# Editing a nanobody against glutathione S-transferase TAU 25

The target was glutathione S-transferase TAU 25 from the mallow family, Malvaceae, possibly just one domain of it. Every structure and outcome described here was predicted by a model, and none was measured.

Target sequence: MEVWNHKSPLLPSDPYQRSQALFWGDYLDKKMYSCGKRIWVGKEDQEEAKEELMQILKTMEGELGDKLYFGGDSIGYVDVALVPFTSWFYTYETCGNFSIEADCPKLIAWAKRCKESESVSKALPDPLEIYGYLLQLKKRLGLN

Starting nanobody: EVQLVESGGGLVQAGGSLRLSCVASGITLGAFPMAWYRQPPGNERDWVATIFGLRIRYADSVKGRFTVSRDNAKNTLYLQMNSLEPEDTATYYCWDKVLEIWGQGTLVTVSS

Co-folded model of the target and the binder:
Amino acid sequence: MEVWNHKSPLLPSDPYQRSQALFWGDYLDKKMYSCGKRIWVGKEDQEEAKEELMQILKTMEGELGDKLYFGGDSIGYVDVALVPFTSWFYTYETCGNFSIEADCPKLIAWAKRCKESESVSKALPDPLEIYGYLLQLKKRLGLN
Amino acid sequence: EVQLVESGGGLVQAGGSLRLSCVASGITLGAFPMAWYRQPPGNERDWVATIFGLRIRYADSVKGRFTVSRDNAKNTLYLQMNSLEPEDTATYYCWDKVLEIWGQGTLVTVSS
């Protein structure tokens, strides 16, 4: 079971809402990492991975709806599950030559809101540092 | 060069505690999912915990006893192990999922 660094309850007490939060966390774990990797690796399945990423993000933007956070008025379990991937958006966009913000502006605004929290911003690496490291990684692995 | 170096293993009595460290060089911790695994003598490596961003996941066998934390200033991942049992005896490894690299491991022996 996932635990945030502090003992703040991240999951809703309501059984239905708790079940939905756990579903979305699992969904993100299974889909985001895999499709993101296929984008930055940049082989023949890159275009399929870009489409998959955008479908995932549009699905999450729909789940966000008009809420400030997935947890409602405050950062919750799903927010904590998704927000680390936003540090990779620059890498995905650059390696895949596409724009996430153009199609998912509510998620971009949501990511900025989350990063106003010191606990979130301190835990997330600089997107440009990730991209720079990725260039070194691709070179070591013999990728373009 | 990217390296992961574990330390902090040793001999401890059942019920005791140890803190393991994994020092990373050549990468910034937090960018990639990182994990602790352990390999009991004569067995395969078993997953212990994974950290990515703000979220940490634990194997059922260690929940409530083990805690993962990260010190960004030292580029170090920690595994705090409490209430150790003889079944926790293993070589403990940290692992980077993206690079698929392992550290050298640090041996933990829990005696009765």
């Amino acid at each position: 079971m996932e635990v945030w660094n502090h003992k703040s309850p991240l999951l809703p007490s309501d059984p239905y809402q708790r079940s939905q939060a756990l579903f979305w966390g699992d969904y993100l774990d299974k889909k985001m990492y895999s499709c993101g990797k296929r984008i930055w690796v940049g082989k023949e399945d890159q275009e399929e991975a870009k489409e998959e990423l955008m479908q995932i993000l549009k699905t999450m933007e729909g789940e966000l709806g008009d809420k400030l956070y997935f947890g409602g008025d405050s950062i919750g379990y799903v927010d904590v599950a998704l927000v680390p991937f936003t540090s990779w958006f620059y890498t995905y966009e650059t390696c895949g030559n596409f724009s996430i913000e153009a199609d998912c502006p509510k998620l971009i605004a949501w990511a900025k809101r989350c990063k106003e929290s010191e606990s979130v911003s301190k835990a997330l690496p600089d997107p440009l540092e990730i991209y720079g490291y990725l260039l070194q990684l691709k070179k070591r692995l013999g990728l373009n | 060069e990217v390296q992961l170096v574990e330390s902090g293993g040793g001999l401890v009595q059942a019920g005791g505690s140890l803190r393991l460290s994994c020092v990373a060089s050549g990468i910034t911790l937090g960018a990639f999912p990182m994990a602790w695994y352990r390999q009991p003598p004569g067995n395969e490596r078993d997953w212990v915990a994974t950290i990515f961003g703000l979220r940490i996941r634990y194997a059922d066998s260690v929940k409530g006893r083990f805690t993962v934390s990260r010190d960004n200033a030292k580029n170090t991942l920690y595994l705090q192990m409490n209430s150790l049992e003889p079944e926790d005896t293993a070589t403990y490894y940290c692992w980077d999922k993206v690079l698929e690299i392992w550290g050298q491991g640090t041996l933990v022996t829990v005696s009765s």

Numbering runs sequentially along each chain and follows no antibody scheme. Residues belong to the nanobody unless marked as the target's.

The starting design set all three CDR loops against a mostly helical surface. In CDR1, F32 lay against target W88 and Y133, and the backbone of A31 hydrogen-bonded to that tryptophan. In CDR2, F52 covered target P84 and F85, L54 nestled among target W4, V80, V120 and A123, and R55 formed a salt bridge with target D29. CDR3 reached target Y33, W40 and L137, while its E100 paired with target K37.

Each candidate was made from the working design, the best so far, and compared with it.

## 1. R55M and L99I

With R55M in CDR2 and L99I in CDR3, the candidate ranked about the same and was set aside. Methionine gave up the salt bridge to target D29 and the hydrogen bond to target Y77, but lay against target Y77, V80 and A81. I99 added target Y133 to its contact with target L137. Extra nonpolar contact may have offset the lost polar bonds.

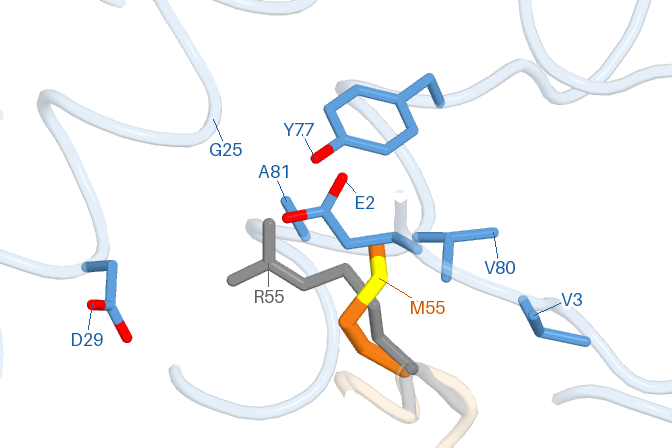
R55M near target D29, Y77, V80 and A81, with the old side chain gray, the new one orange and the target's residues blue. Each close-up shows one of several predicted models, with close polar atoms joined by dashes; the text goes by what most predictions agree on, which may be fewer bonds.

## 2. F52V and E100D

Pairing F52V in CDR2 with E100D in CDR3 left the ranking essentially unchanged, so neither was kept. Valine traded target P84 and F85 for target Y33, and the shorter aspartate lost the salt bridge to target K37. A new hydrogen bond from N72 to the backbone of target A123 may have compensated in part.

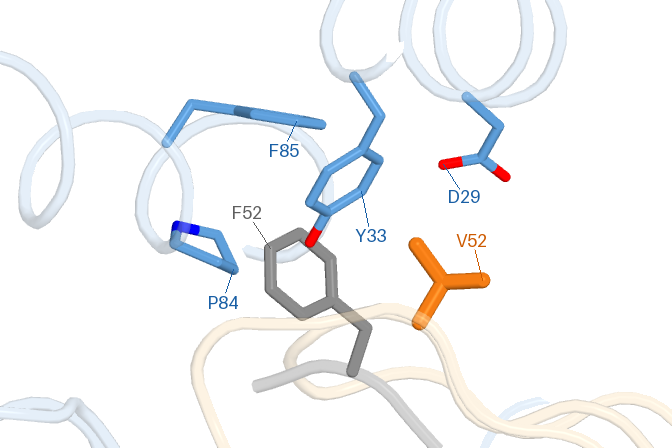
F52V among target Y33, P84 and F85.

## 3. F32T and P33R

The CDR1 edits F32T and P33R ranked worse and were dropped. Threonine kept no steady contact where phenylalanine had met target W88 and Y133. Arginine lost proline's contact with target Y33 and only grazed target D29 and F85. Leaving those aromatic rings without partners plausibly explains the decline.

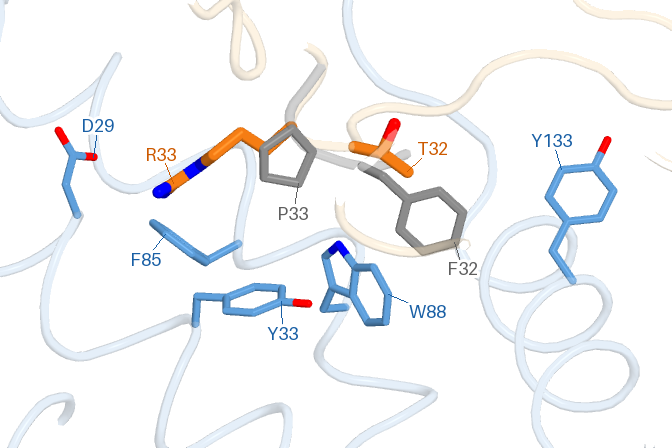
F32T and P33R with target Y33, W88 and Y133.

## 4. G53R and L54F

G53R and L54F, neighbors in CDR2, ranked far worse and were discarded. The model could not place this nanobody reliably, so its contacts cannot be read. Both edits added bulk beside the target's hydrophobic patch, which makes crowding a reasonable guess.

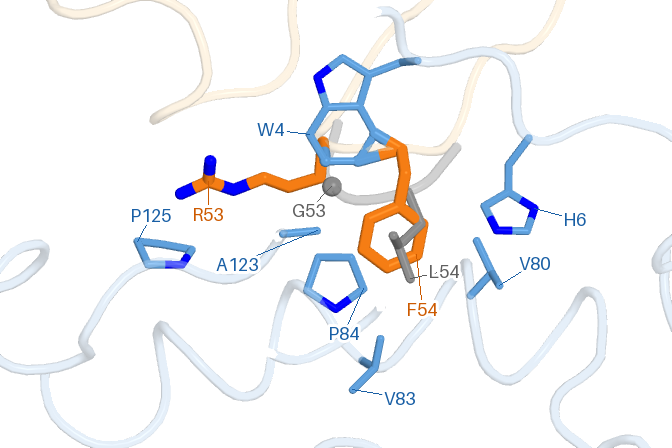
G53R and L54F with target W4, V80, P84 and A123.

## 5. L54I and R55Y

Combining L54I and R55Y in CDR2 ranked better, and this became the working design. Isoleucine stayed in the hydrophobic patch, exchanging target V120 for V83. Tyrosine kept a hydrogen bond to target Y77 while lying against target Y77, V80 and A81, a site that seems suited to a ring with a polar tip.

Although position 55 lost its salt bridge, K97 now paired with target D29. The backbone of G26 also gained a hydrogen bond to target R140. Neither edit can take the credit alone.

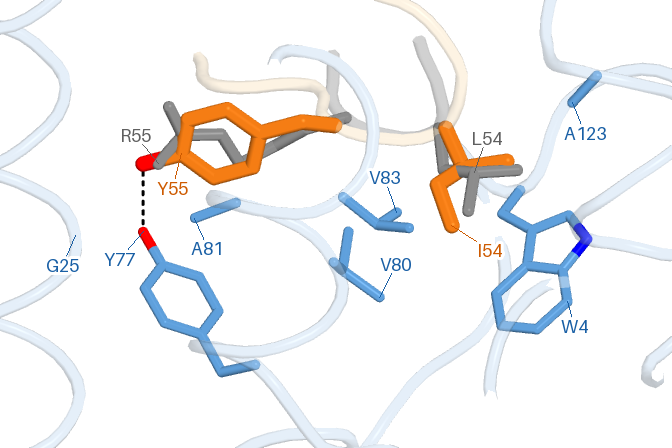
L54I and R55Y beside target Y77, V80, A81 and V83.

## 6. G26I and I54F

The candidate carrying G26I in CDR1 and I54F in CDR2 ranked far worse and was rejected. The nanobody shifted, position 26 lost its backbone hydrogen bonds to target Y133 and R140, and Y55 lost its bond to target Y77. Phenylalanine still touched target W4 and V80, but no longer target V83 or A123. Both candidates with F54 had fared badly, suggesting the ring fits poorly, though it was never tried alone.

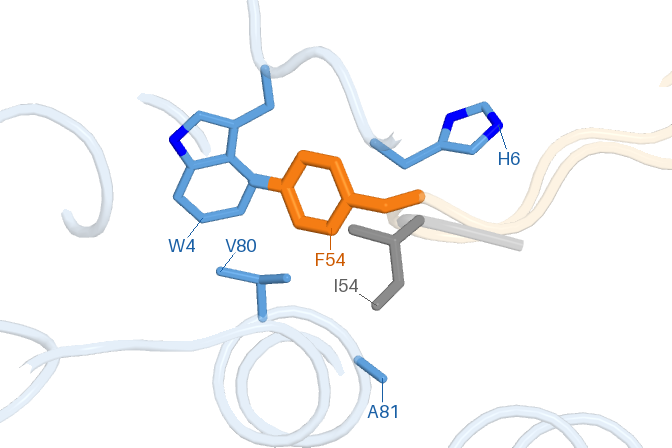
I54F near target W4, H6 and V80, with the old binder laid onto the new pose.

## 7. P33G and R57K

P33G in CDR1 together with R57K in CDR2 ranked far worse, so the working design stood. Glycine scarcely reached target Y33, although V98 picked up that contact. Position 57 moved its salt bridge from target D29 to D26. These modest changes do not explain so large a drop.

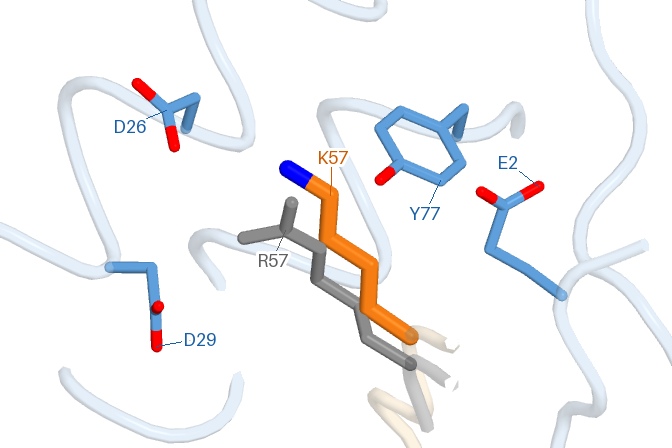
R57K near target D26, D29 and Y77.

## 8. G30R and F32H

With G30R and F32H in CDR1, the candidate ranked far better and took over as the working design. Glycine had only brushed target P125, whereas arginine lay against it and hydrogen-bonded to the backbone of target L124. Histidine gave up target W88 but stayed against target Y133 and added a hydrogen bond to it.

The backbone of T28 also bonded to that tyrosine, and R57 paired with target D26. Together, the edits appear to have anchored CDR1 with polar bonds while preserving close packing.

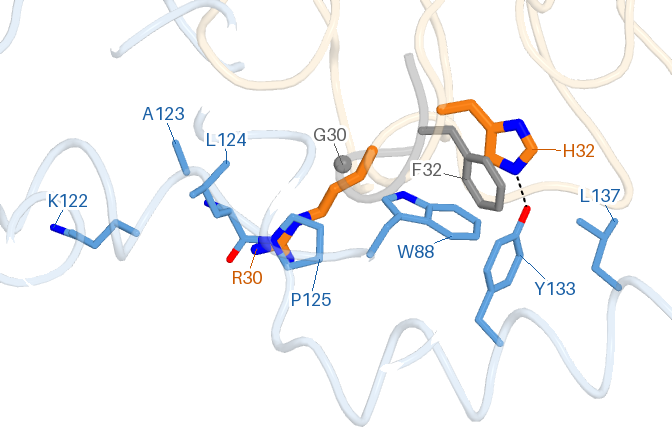
G30R and F32H with target W88, L124, P125 and Y133.

## 9. T28Y and L99M

T28Y in CDR1 plus L99M in CDR3 came out roughly level and went no further. Tyrosine added a hydrogen bond to target E129 and contact with target E129 and I130, while methionine left target W40 for L141. R57 lost its salt bridge and V98 lost target Y33, so gains and losses may have canceled.

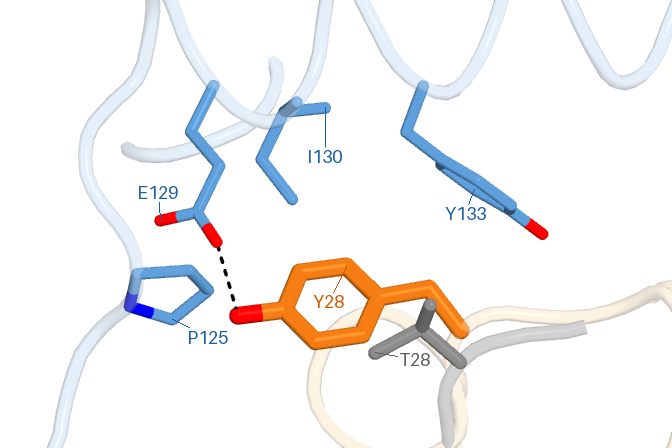
T28Y beside target E129, I130 and Y133.

## 10. F52L and I54V

The CDR2 pair F52L and I54V ranked far worse and was abandoned. Leucine lost target F85, and valine left target V80 and V83 for A123. The pose moved, taking R30 off the target's L124–P125 loop and breaking the bond from A31 to target W88. Since the even smaller V52 had been tolerated, size at 52 alone is an unlikely explanation. Trimming both positions may have unseated the loop.

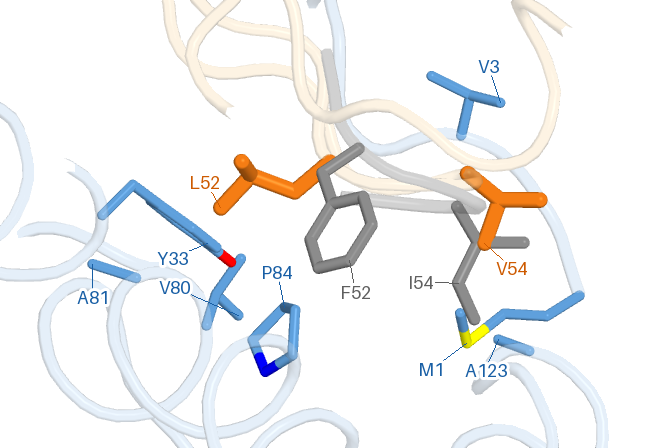
F52L and I54V with target Y33, V80, P84 and A123, the old binder laid onto the new pose.

## 11. P33A and I54L

Making P33A in CDR1 and I54L in CDR2 produced no real change in rank, and neither was adopted. Alanine still touched target Y33. Leucine returned to target W4, V120 and A123, suggesting that this patch accommodates either leucine or isoleucine.

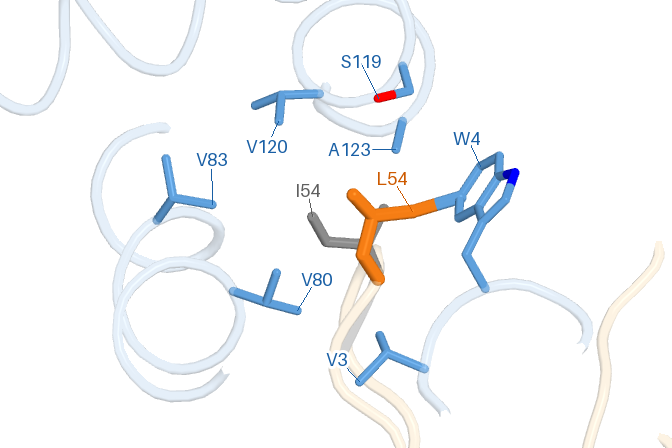
I54L among target W4, V80, V83, V120 and A123.

## 12. F52Y and Y58S

F52Y and Y58S, both in CDR2, ranked far worse and were left behind. Tyrosine hydrogen-bonded to target W88 and reached target P125, but lost target Y33 and F85. The nanobody shifted, again costing R30 its loop contacts and A31 its bond to target W88. The added hydroxyl may have displaced CDR1. Position 58 had no steady contact either way, though an indirect effect remains possible.

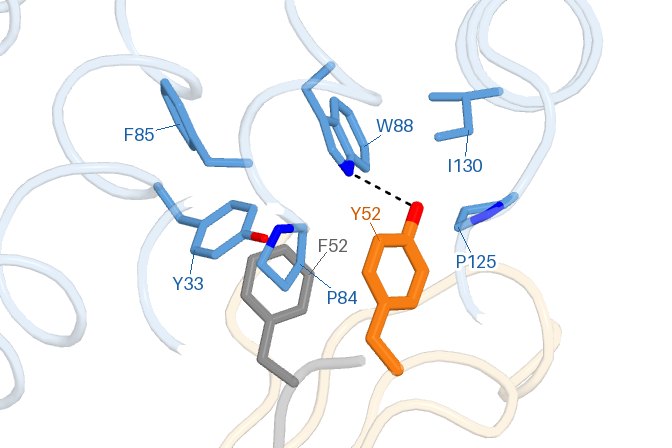
F52Y with target Y33, P84, F85, W88 and P125.

## 13. P33G and V98T

P33G in CDR1 with V98T in CDR3 ranked better, and both edits entered the working design. Glycine again hardly touched target Y33. Threonine settled against target W88, whereas valine had contacted target Y33, K37 and W40. L99 took over the backbone hydrogen bond to target K37 and regained target L137, so CDR3 may have found a better seat. P33G had also appeared in candidate 7, so its effect seems to depend on the surrounding sequence.

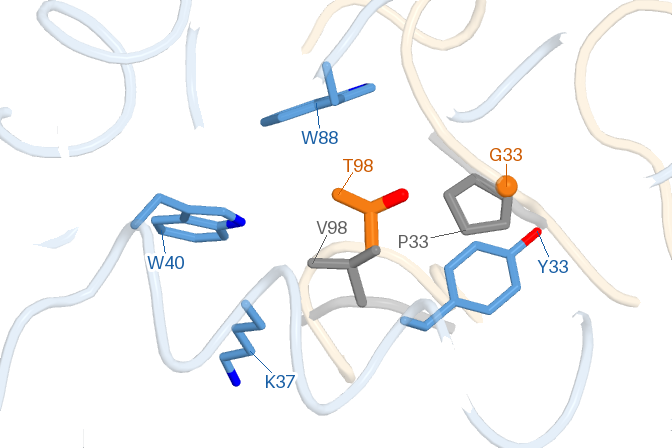
P33G and V98T near target Y33, K37, W40 and W88.

## 14. R30K and I54N

The combination of R30K in CDR1 and I54N in CDR2 ranked far worse and was not retained. Lysine kept the charge but made no steady contact, whereas arginine had bonded to the backbone of target K122 and L124. Asparagine left target V80 and V83 for A123, where it made a backbone hydrogen bond. A polar side chain probably suits this greasy patch poorly, but either loss could have mattered.

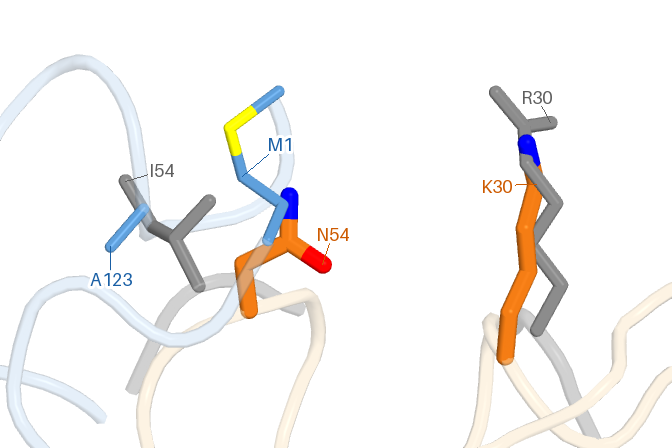
R30K and I54N with target M1 and A123, the old binder laid onto the new pose.

## 15. Y55I and E100W

Y55I in CDR2 alongside E100W in CDR3 ranked far worse and was discarded. Isoleucine lost target V80, and tryptophan touched target K37 without being able to form a salt bridge. The pose shifted, breaking the backbone bonds from G26 to target R140 and from L99 to target K37. Candidate 2 had tolerated losing that salt bridge, so tryptophan's bulk or the reduced cover at 55 may matter more.

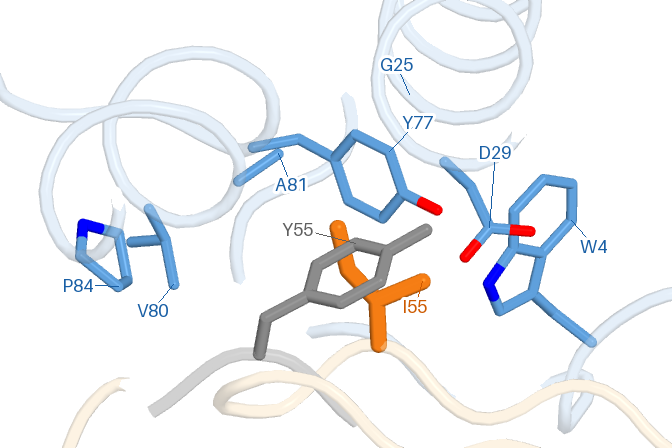
Y55I near target Y77, V80 and A81.

## 16. R30H and R57K

With R30H in CDR1 and R57K in CDR2, the ranking held about steady, and the working design stayed. Histidine remained against target P125 without arginine's hydrogen bonds, and lysine lost the salt bridge to target D26. Set beside K30, this hints that covering the proline matters more than positive charge.

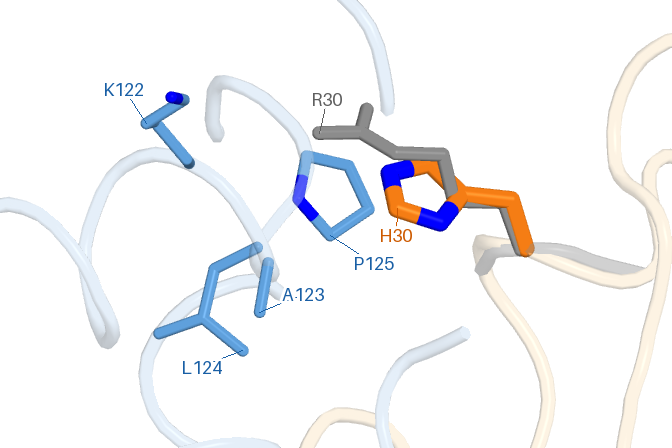
R30H beside target K122, L124 and P125.

## What this target wants from a binder

The best design was candidate 13, carrying G30R, F32H, P33G, L54I, R55Y and V98T. It ranked far better than the start, with a confidently predicted interface.

Final nanobody: EVQLVESGGGLVQAGGSLRLSCVASGITLRAHGMAWYRQPPGNERDWVATIFGIYIRYADSVKGRFTVSRDNAKNTLYLQMNSLEPEDTATYYCWDKTLEIWGQGTLVTVSS

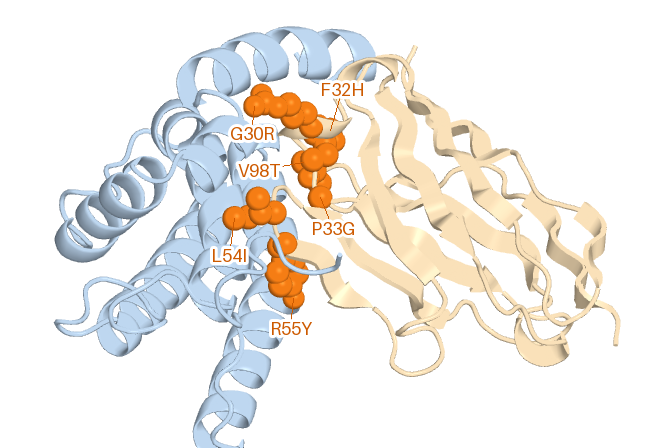
The whole final complex, with the target pale blue, the binder pale orange and side chains that differ from the start as orange spheres.

In CDR1, the predictions favor arginine or histidine at 30 to cover target P125, and a ring at 32 against target Y133, preferably histidine alongside R30. The backbone bond from A31 to target W88 appears worth preserving, and small residues can work at 33.

In CDR2, they favor nonpolar phenylalanine at 52 over target P84 and F85, isoleucine or leucine at 54 in the hydrophobic patch, and tyrosine at 55 against target Y77, V80 and A81.

In CDR3, the favored arrangement puts threonine at 98 against target W88 and leucine at 99 against target W40 and L137. K97 and E100 pair with target D29 and K37, though individual salt bridges often seemed expendable.

Because edits always came in pairs, the warnings are tentative. The predictions argue against aromatic, smaller or polar replacements at 54, tyrosine at 52, lysine at 30, and added bulk at 26, 33, 53 or 100. Above all, they favor keeping the pose intact, since candidates that shifted it ranked far worse despite making new contacts.